Biochemist: The target is ubiquinone biosynthesis O-methyltransferase from Alphaproteobacteria: MGSIGASVRRAFGPYERHVSELYRRVFIDLESLADCIQDWADPTAICEIGCGEGALAERLCRDFPDASYLGIDIIPQLGRMYDGERAEFRQIAAQDLAEERSGQFDLVVINDVMHHVPVAIRADILQAAKKLLMPGSVLVFKDWLRRSTPIHAACYVADVYIGGDKNVAYMAMEEQRELIASVFGSEAVAAEQSIRPWSQNHAFKVVR

The starting minibinder is: SKKEYLKKLYEEMEDIQMKILIELMKIMIEKVKKKREEGDEEEAKKIFEEYSEVILKLAEVFTKINDEVEKIIKKAN

The predicted pose of the binder on its target:
């Protein structure tokens, strides 16, 4: 749910930025996520995996003015909505960055990325995050929970229709815990909470 | 338990709230697309702005409602 799909972008032309911001404000309060991250970490070197348009980068660079920030994504034109000079953006896969920059970050953030990632490589992305982290440092893993409620199918249809990604696969709470534990160990989750405005926005503090 | 039952109802309420917002966004998108296909960029802009205002105000109201409901659930047995 990080950005609007290509067909919606074409339909709106010059309004793309406004539509993207509207979509984002409906699904997640990024200020609340930034506050949560501030409560959980005091980093000197931040890596955001799947940084997309750079909306969270604005908040992280503001809240951690003395920290370096690197946002990565596989998409072109990443960070295009970031309006500052401090953030660095790099088009690179997480696994490739991990081979290059192992142990160089004391905060890694994965925000609303994993439901876009093919199931088969999700553990590999988390392994890359683990390799990027200094020992004892923090991964913030935030994603949208899959639920069994009667309305859940409608939310999925909206994600496909508005977001344009037909290959989205959300994880339920236990699936997220199992994935995290499989890479970081069963005792790695140090804290968790929902992020406004929806209880389906769930964040984990994971300690390497 | 009563707490677990209330949490289930809360999740259903959130799903309905989200569906309302999504359906409004879909209506806006369809109306904007139609006006742009007709070449009426001024009406397309007006529709986007009017729907966006309603959608965001409704989302703010839902957030306030949800904050209060969460407090009630937290106190439940």

Structural biologist: All structures and binding effects here are inferred by computation rather than observed.

Biochemist: Could you check whether E14K with L56R gives the target a stronger partner?

Structural biologist: No, a far weaker one is predicted, with no reliable pose. Originally, binder Glu14 forms a salt bridge with target Arg147, and binder Leu56 rests against target Leu22 and Arg25. Both mutations put positive charge near arginines, so either could cause repulsion.

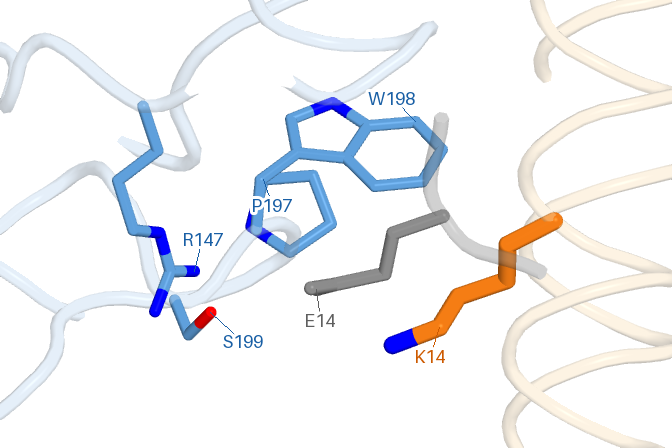
E14K is shown near target Arg147 and Ser199, with the old side chain gray, the new one orange and target residues blue. The close-ups each come from a single predicted structure, whose polar contacts are dashed; some don't hold up in repeat predictions, and the text doesn't count them.

Biochemist: Would the binder bind better or worse after T63H?

Structural biologist: Neither; predicted binding is similar, so we keep the parent, our best design so far. Binder Thr63 only grazes target Arg196, whereas histidine packs against it and hydrogen-bonds to it. Meanwhile, binder Met18 loses target Cys155.

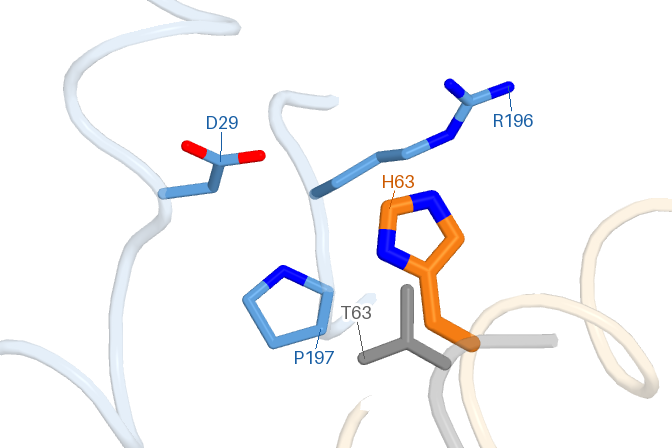
T63H is shown beside target Arg196 and Pro197.

Biochemist: What is your estimate: does E14D with I55E strengthen, weaken or preserve binding?

Structural biologist: Weakens, by this prediction. The binder's shorter Asp14 keeps its hydrogen bonds to target Ser199 but loses the Arg147 salt bridge. Binder Glu55 only brushes target Leu22, where isoleucine packed. Either loss could matter.

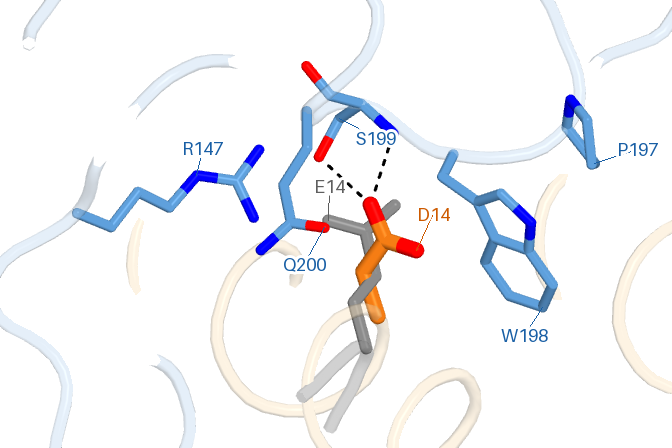
E14D is shown with target Arg147, Trp198 and Ser199.

Biochemist: Would the variant with E14K and D15R bind more weakly than the parent, or more strongly?

Structural biologist: Far more weakly, the prediction says, and no convincing complex emerges. Binder Glu14 and Asp15 both pair with target Arg147 in the parent, so reversing their charges probably turns attraction into repulsion.

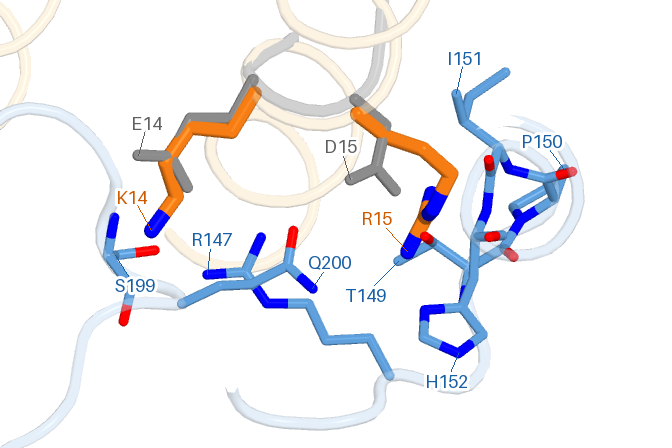
E14K and D15R are laid onto the parent's pose near target Arg147, Thr149 and Ser199.

Biochemist: Does M18I give the target a stronger partner?

Structural biologist: No, an equivalent one is expected. Like methionine, binder Ile18 touches target Trp144, Cys155 and Trp198, though it misses Phe27. The remaining hydrophobic packing seems sufficient.

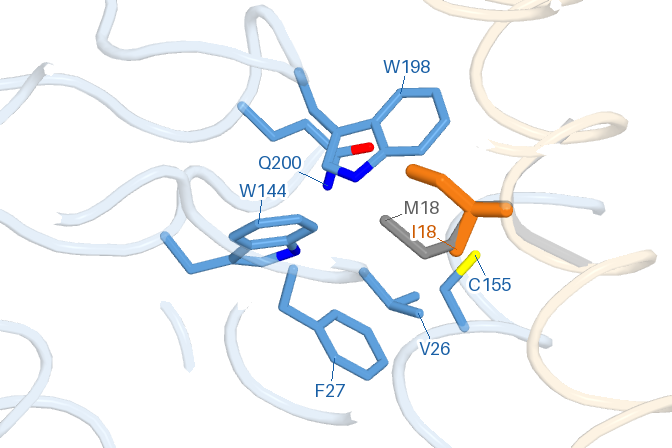
M18I is shown among target Phe27, Trp144, Cys155 and Trp198.

Biochemist: Is binding better or worse after E41D?

Structural biologist: Neither, as modelled, so the starting design remains the parent. Either acid at binder position 41 only skims target Tyr15, leaving little to change.

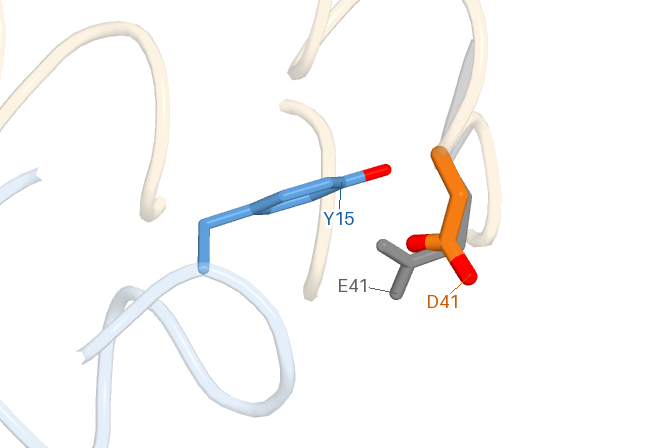
E41D is shown beside target Tyr15.

Biochemist: Would you estimate that F48L strengthens, weakens or preserves binding?

Structural biologist: Strengthens, by this computation, and it becomes the parent. In the binder's second helix, Phe48 contacts target Phe12, His18 and Val19; leucine lies against Tyr15 and His18. Binder Glu41 and Ser52 gain hydrogen bonds to target Tyr15 and His18, respectively. Perhaps the smaller side chain lets these neighbours settle closer.

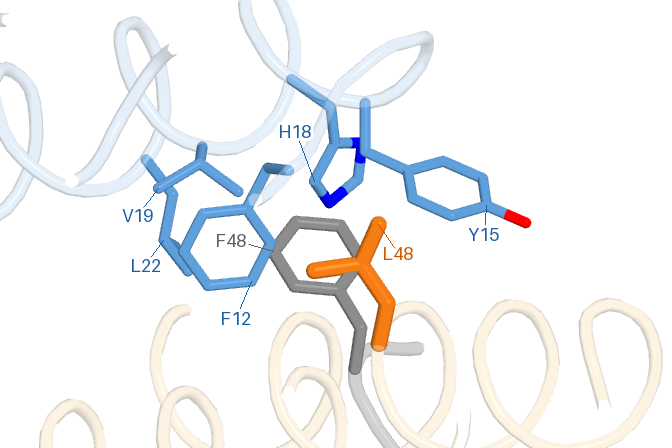
F48L is shown with target Phe12, Tyr15, His18 and Val19.

Biochemist: Would Q17K with T63H make binding weaker or stronger?

Structural biologist: Stronger, the prediction suggests, and both carry forward. Binder Lys17 packs against target Trp198, as glutamine did. Binder His63 now hydrogen-bonds to the target's Val26 backbone and nestles against Val26, Pro197 and Trp198. Binder Asn66 gains target Pro197 and Trp198, and binder Glu70 hydrogen-bonds to target Ser194. The second helix seems better seated, but T63H alone was neutral in the earlier parent, so neither mutation gets sole credit.

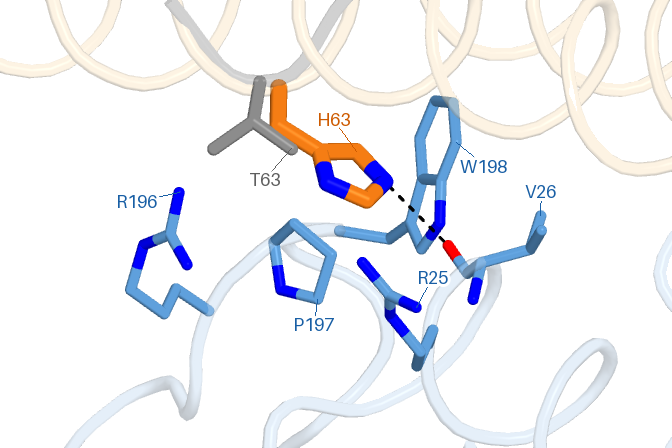
T63H is shown with target Val26, Pro197 and Trp198.

Biochemist: Could you check whether E14K with E70Y makes a stronger partner?

Structural biologist: No, a much weaker one, as computed. Binder Lys14 retains target Trp198 and Ser199 but sits near the positive Arg147, which probably repels it. Binder Tyr70 loses the hydrogen bond to target Ser194, and binder Asn66 loses its new contacts too.

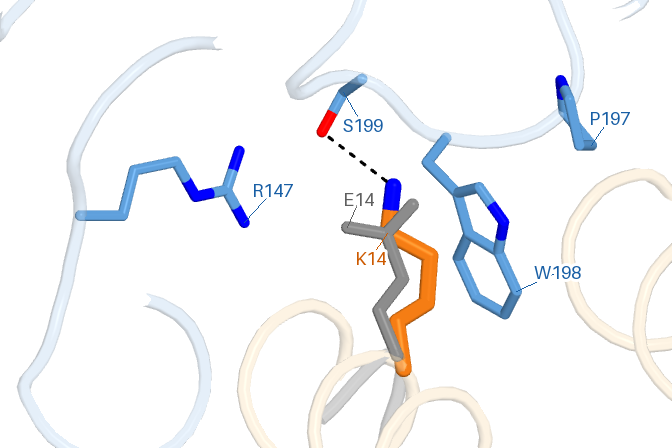
E14K is shown with target Arg147, Trp198 and Ser199.

Biochemist: Would it bind better or worse after I29Y?

Structural biologist: Neither; binding is expected to be similar, and the parent stays. Binder Tyr29 keeps isoleucine's contact with target Phe12 and also reaches Tyr161. The ring apparently fits without adding much.

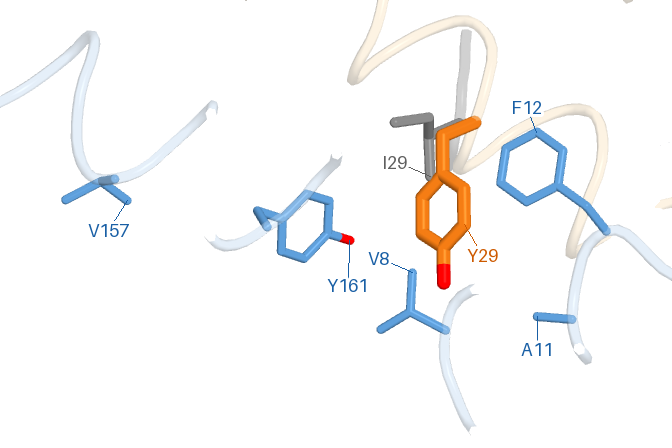
I29Y is shown near target Phe12 and Tyr161.

Biochemist: What is your best estimate for L56K: strengthened, weakened or preserved binding?

Structural biologist: Greatly weakened, by this prediction, with no dependable placement of the binder. Its Leu56 packs against target Leu22 and Arg25, so lysine plausibly sacrifices hydrophobic contact while bringing like charges together.

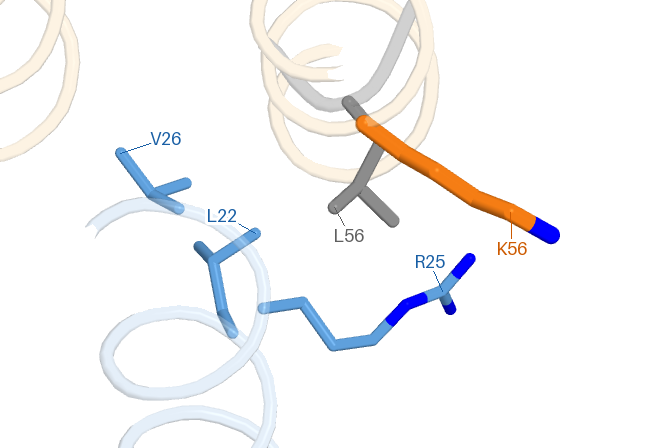
L56K is laid onto the parent's pose beside target Leu22, Arg25 and Val26.

Biochemist: Would the M18Y variant bind more weakly or more strongly?

Structural biologist: More weakly, as modelled. Binder Tyr18 keeps methionine's contacts with target Phe27, Trp144 and Trp198, adding Cys155 and a hydrogen bond to Asp159. These contacts don't explain the decline.

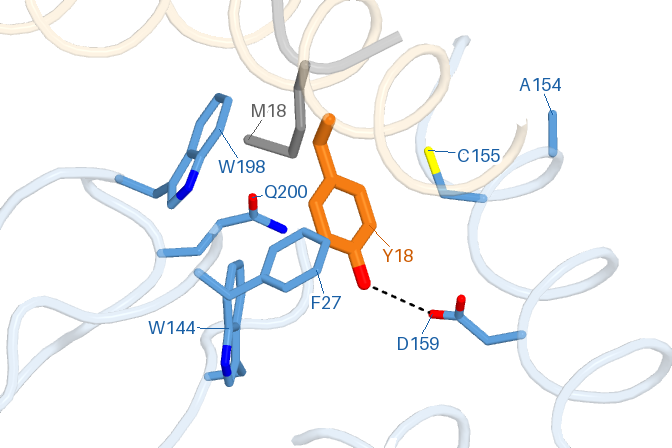
M18Y is shown among target Phe27, Trp144, Asp159 and Trp198.

Biochemist: Does M18P with S52V give the target a stronger partner?

Structural biologist: No, a far weaker one is predicted, and its pose is uncertain. Proline may distort the binder's first helix where Met18 meets the target's aromatic rings, while valine cannot make binder Ser52's hydrogen bond to target His18.

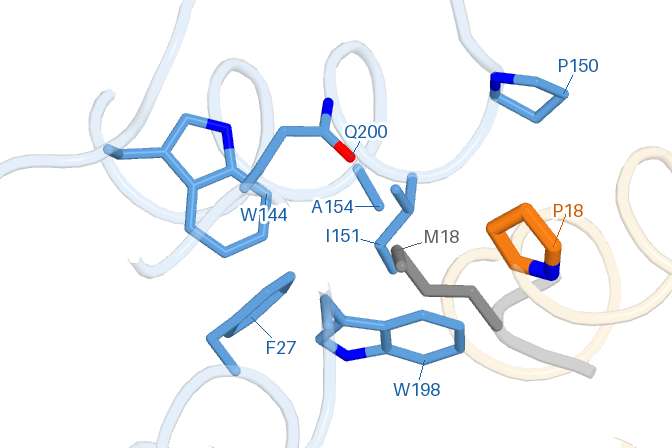
M18P is shown near target Phe27, Trp144 and Trp198.

Biochemist: Is binding better or worse after H63F?

Structural biologist: Neither, by prediction, so the binder keeps His63. Phenylalanine preserves packing with target Val26, Pro197 and Trp198 without the backbone hydrogen bond, suggesting that the ring's fit matters more than that bond.

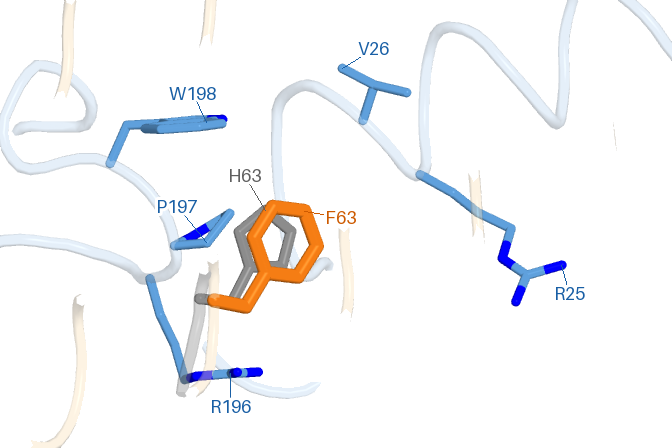
H63F is shown beside target Val26, Pro197 and Trp198.

Biochemist: Do you estimate that D15L with A59Y strengthens, weakens or preserves binding?

Structural biologist: Weakens it sharply, by this computation, leaving no trustworthy pose. In the parent, binder Asp15 and Ala59 only graze target Thr149 and Val26, respectively. Leucine removes an acid near target Arg147 and tyrosine might crowd the interface, but the contacts don't settle the cause.

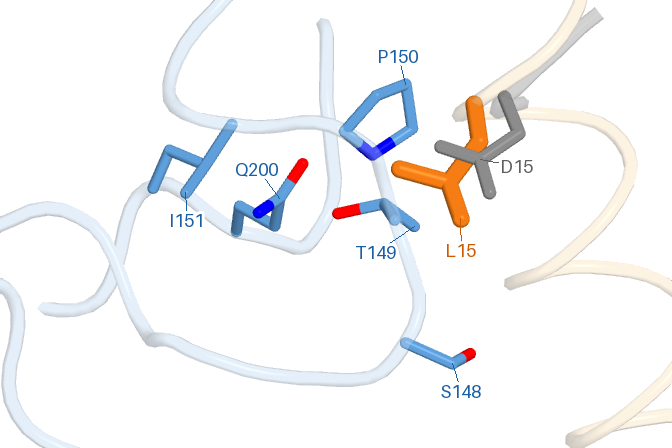
D15L is laid onto the parent's pose near target Thr149, Ile151 and Gln200.

Biochemist: Would the variant with M18Q and M25F bind more weakly than the parent, or more strongly?

Structural biologist: More strongly, the prediction says, and both are kept. Binder Gln18 retains packing with target Phe27, Trp144 and Trp198 and adds a hydrogen bond to Gln200. Binder Phe25 keeps methionine's contacts with target Leu22, Tyr23 and Val26, but loses Phe27. Binder Asp15, Ala59 and Phe62 gain contacts with target Gln200, Val26 and Trp198, respectively. Polar pairing and adjusted packing may both help; the mutations' contributions can't be separated.

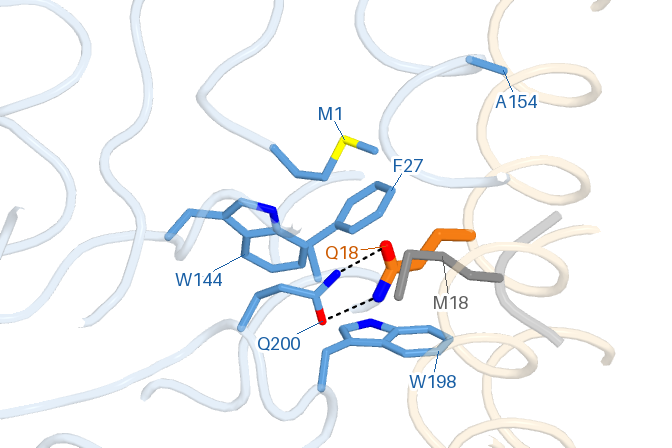
M18Q is shown among target Phe27, Trp144, Trp198 and Gln200.

Biochemist: Which design is best overall?

Structural biologist: The one carrying Q17K, M18Q, M25F, F48L and T63H, predicted to bind far better than the start: SKKEYLKKLYEEMEDIKQKILIELFKIMIEKVKKKREEGDEEEAKKILEEYSEVILKLAEVFHKINDEVEKIIKKAN

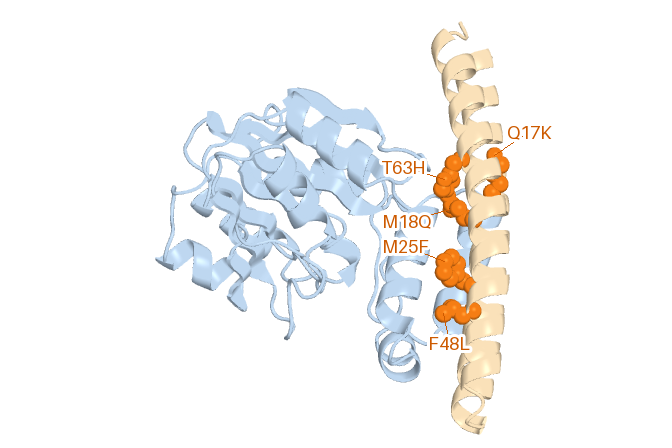
The whole final complex is shown with the target pale blue, the binder pale orange and side chains that differ from the start as orange spheres.

Biochemist: What does this target want from a binder?

Structural biologist: The predictions favor a hydrophobic face bordered by acids. Binder Leu21, Ile22, Phe25, Met28, Ile55 and Leu56 cover the target patch around Leu22, Val26 and Phe27. Binder Glu14 and Asp15 pair with target Arg147, with glutamate's reach apparently useful at 14, and binder Asp67 pairs with target Arg196.

On the binder, they favor leucine over phenylalanine at 48 and accept either histidine or phenylalanine at 63, against target Pro197 and Trp198. Binder position 18 suits a medium-sized side chain that packs among aromatic rings: methionine, isoleucine or, best so far, glutamine together with Phe25.

They disfavor lysine at binder position 56 and tyrosine at 18. Positive charge at 14 or 15, proline at 18, glutamate at 55 and tyrosine at 59 also look risky, though that evidence comes only from paired mutations.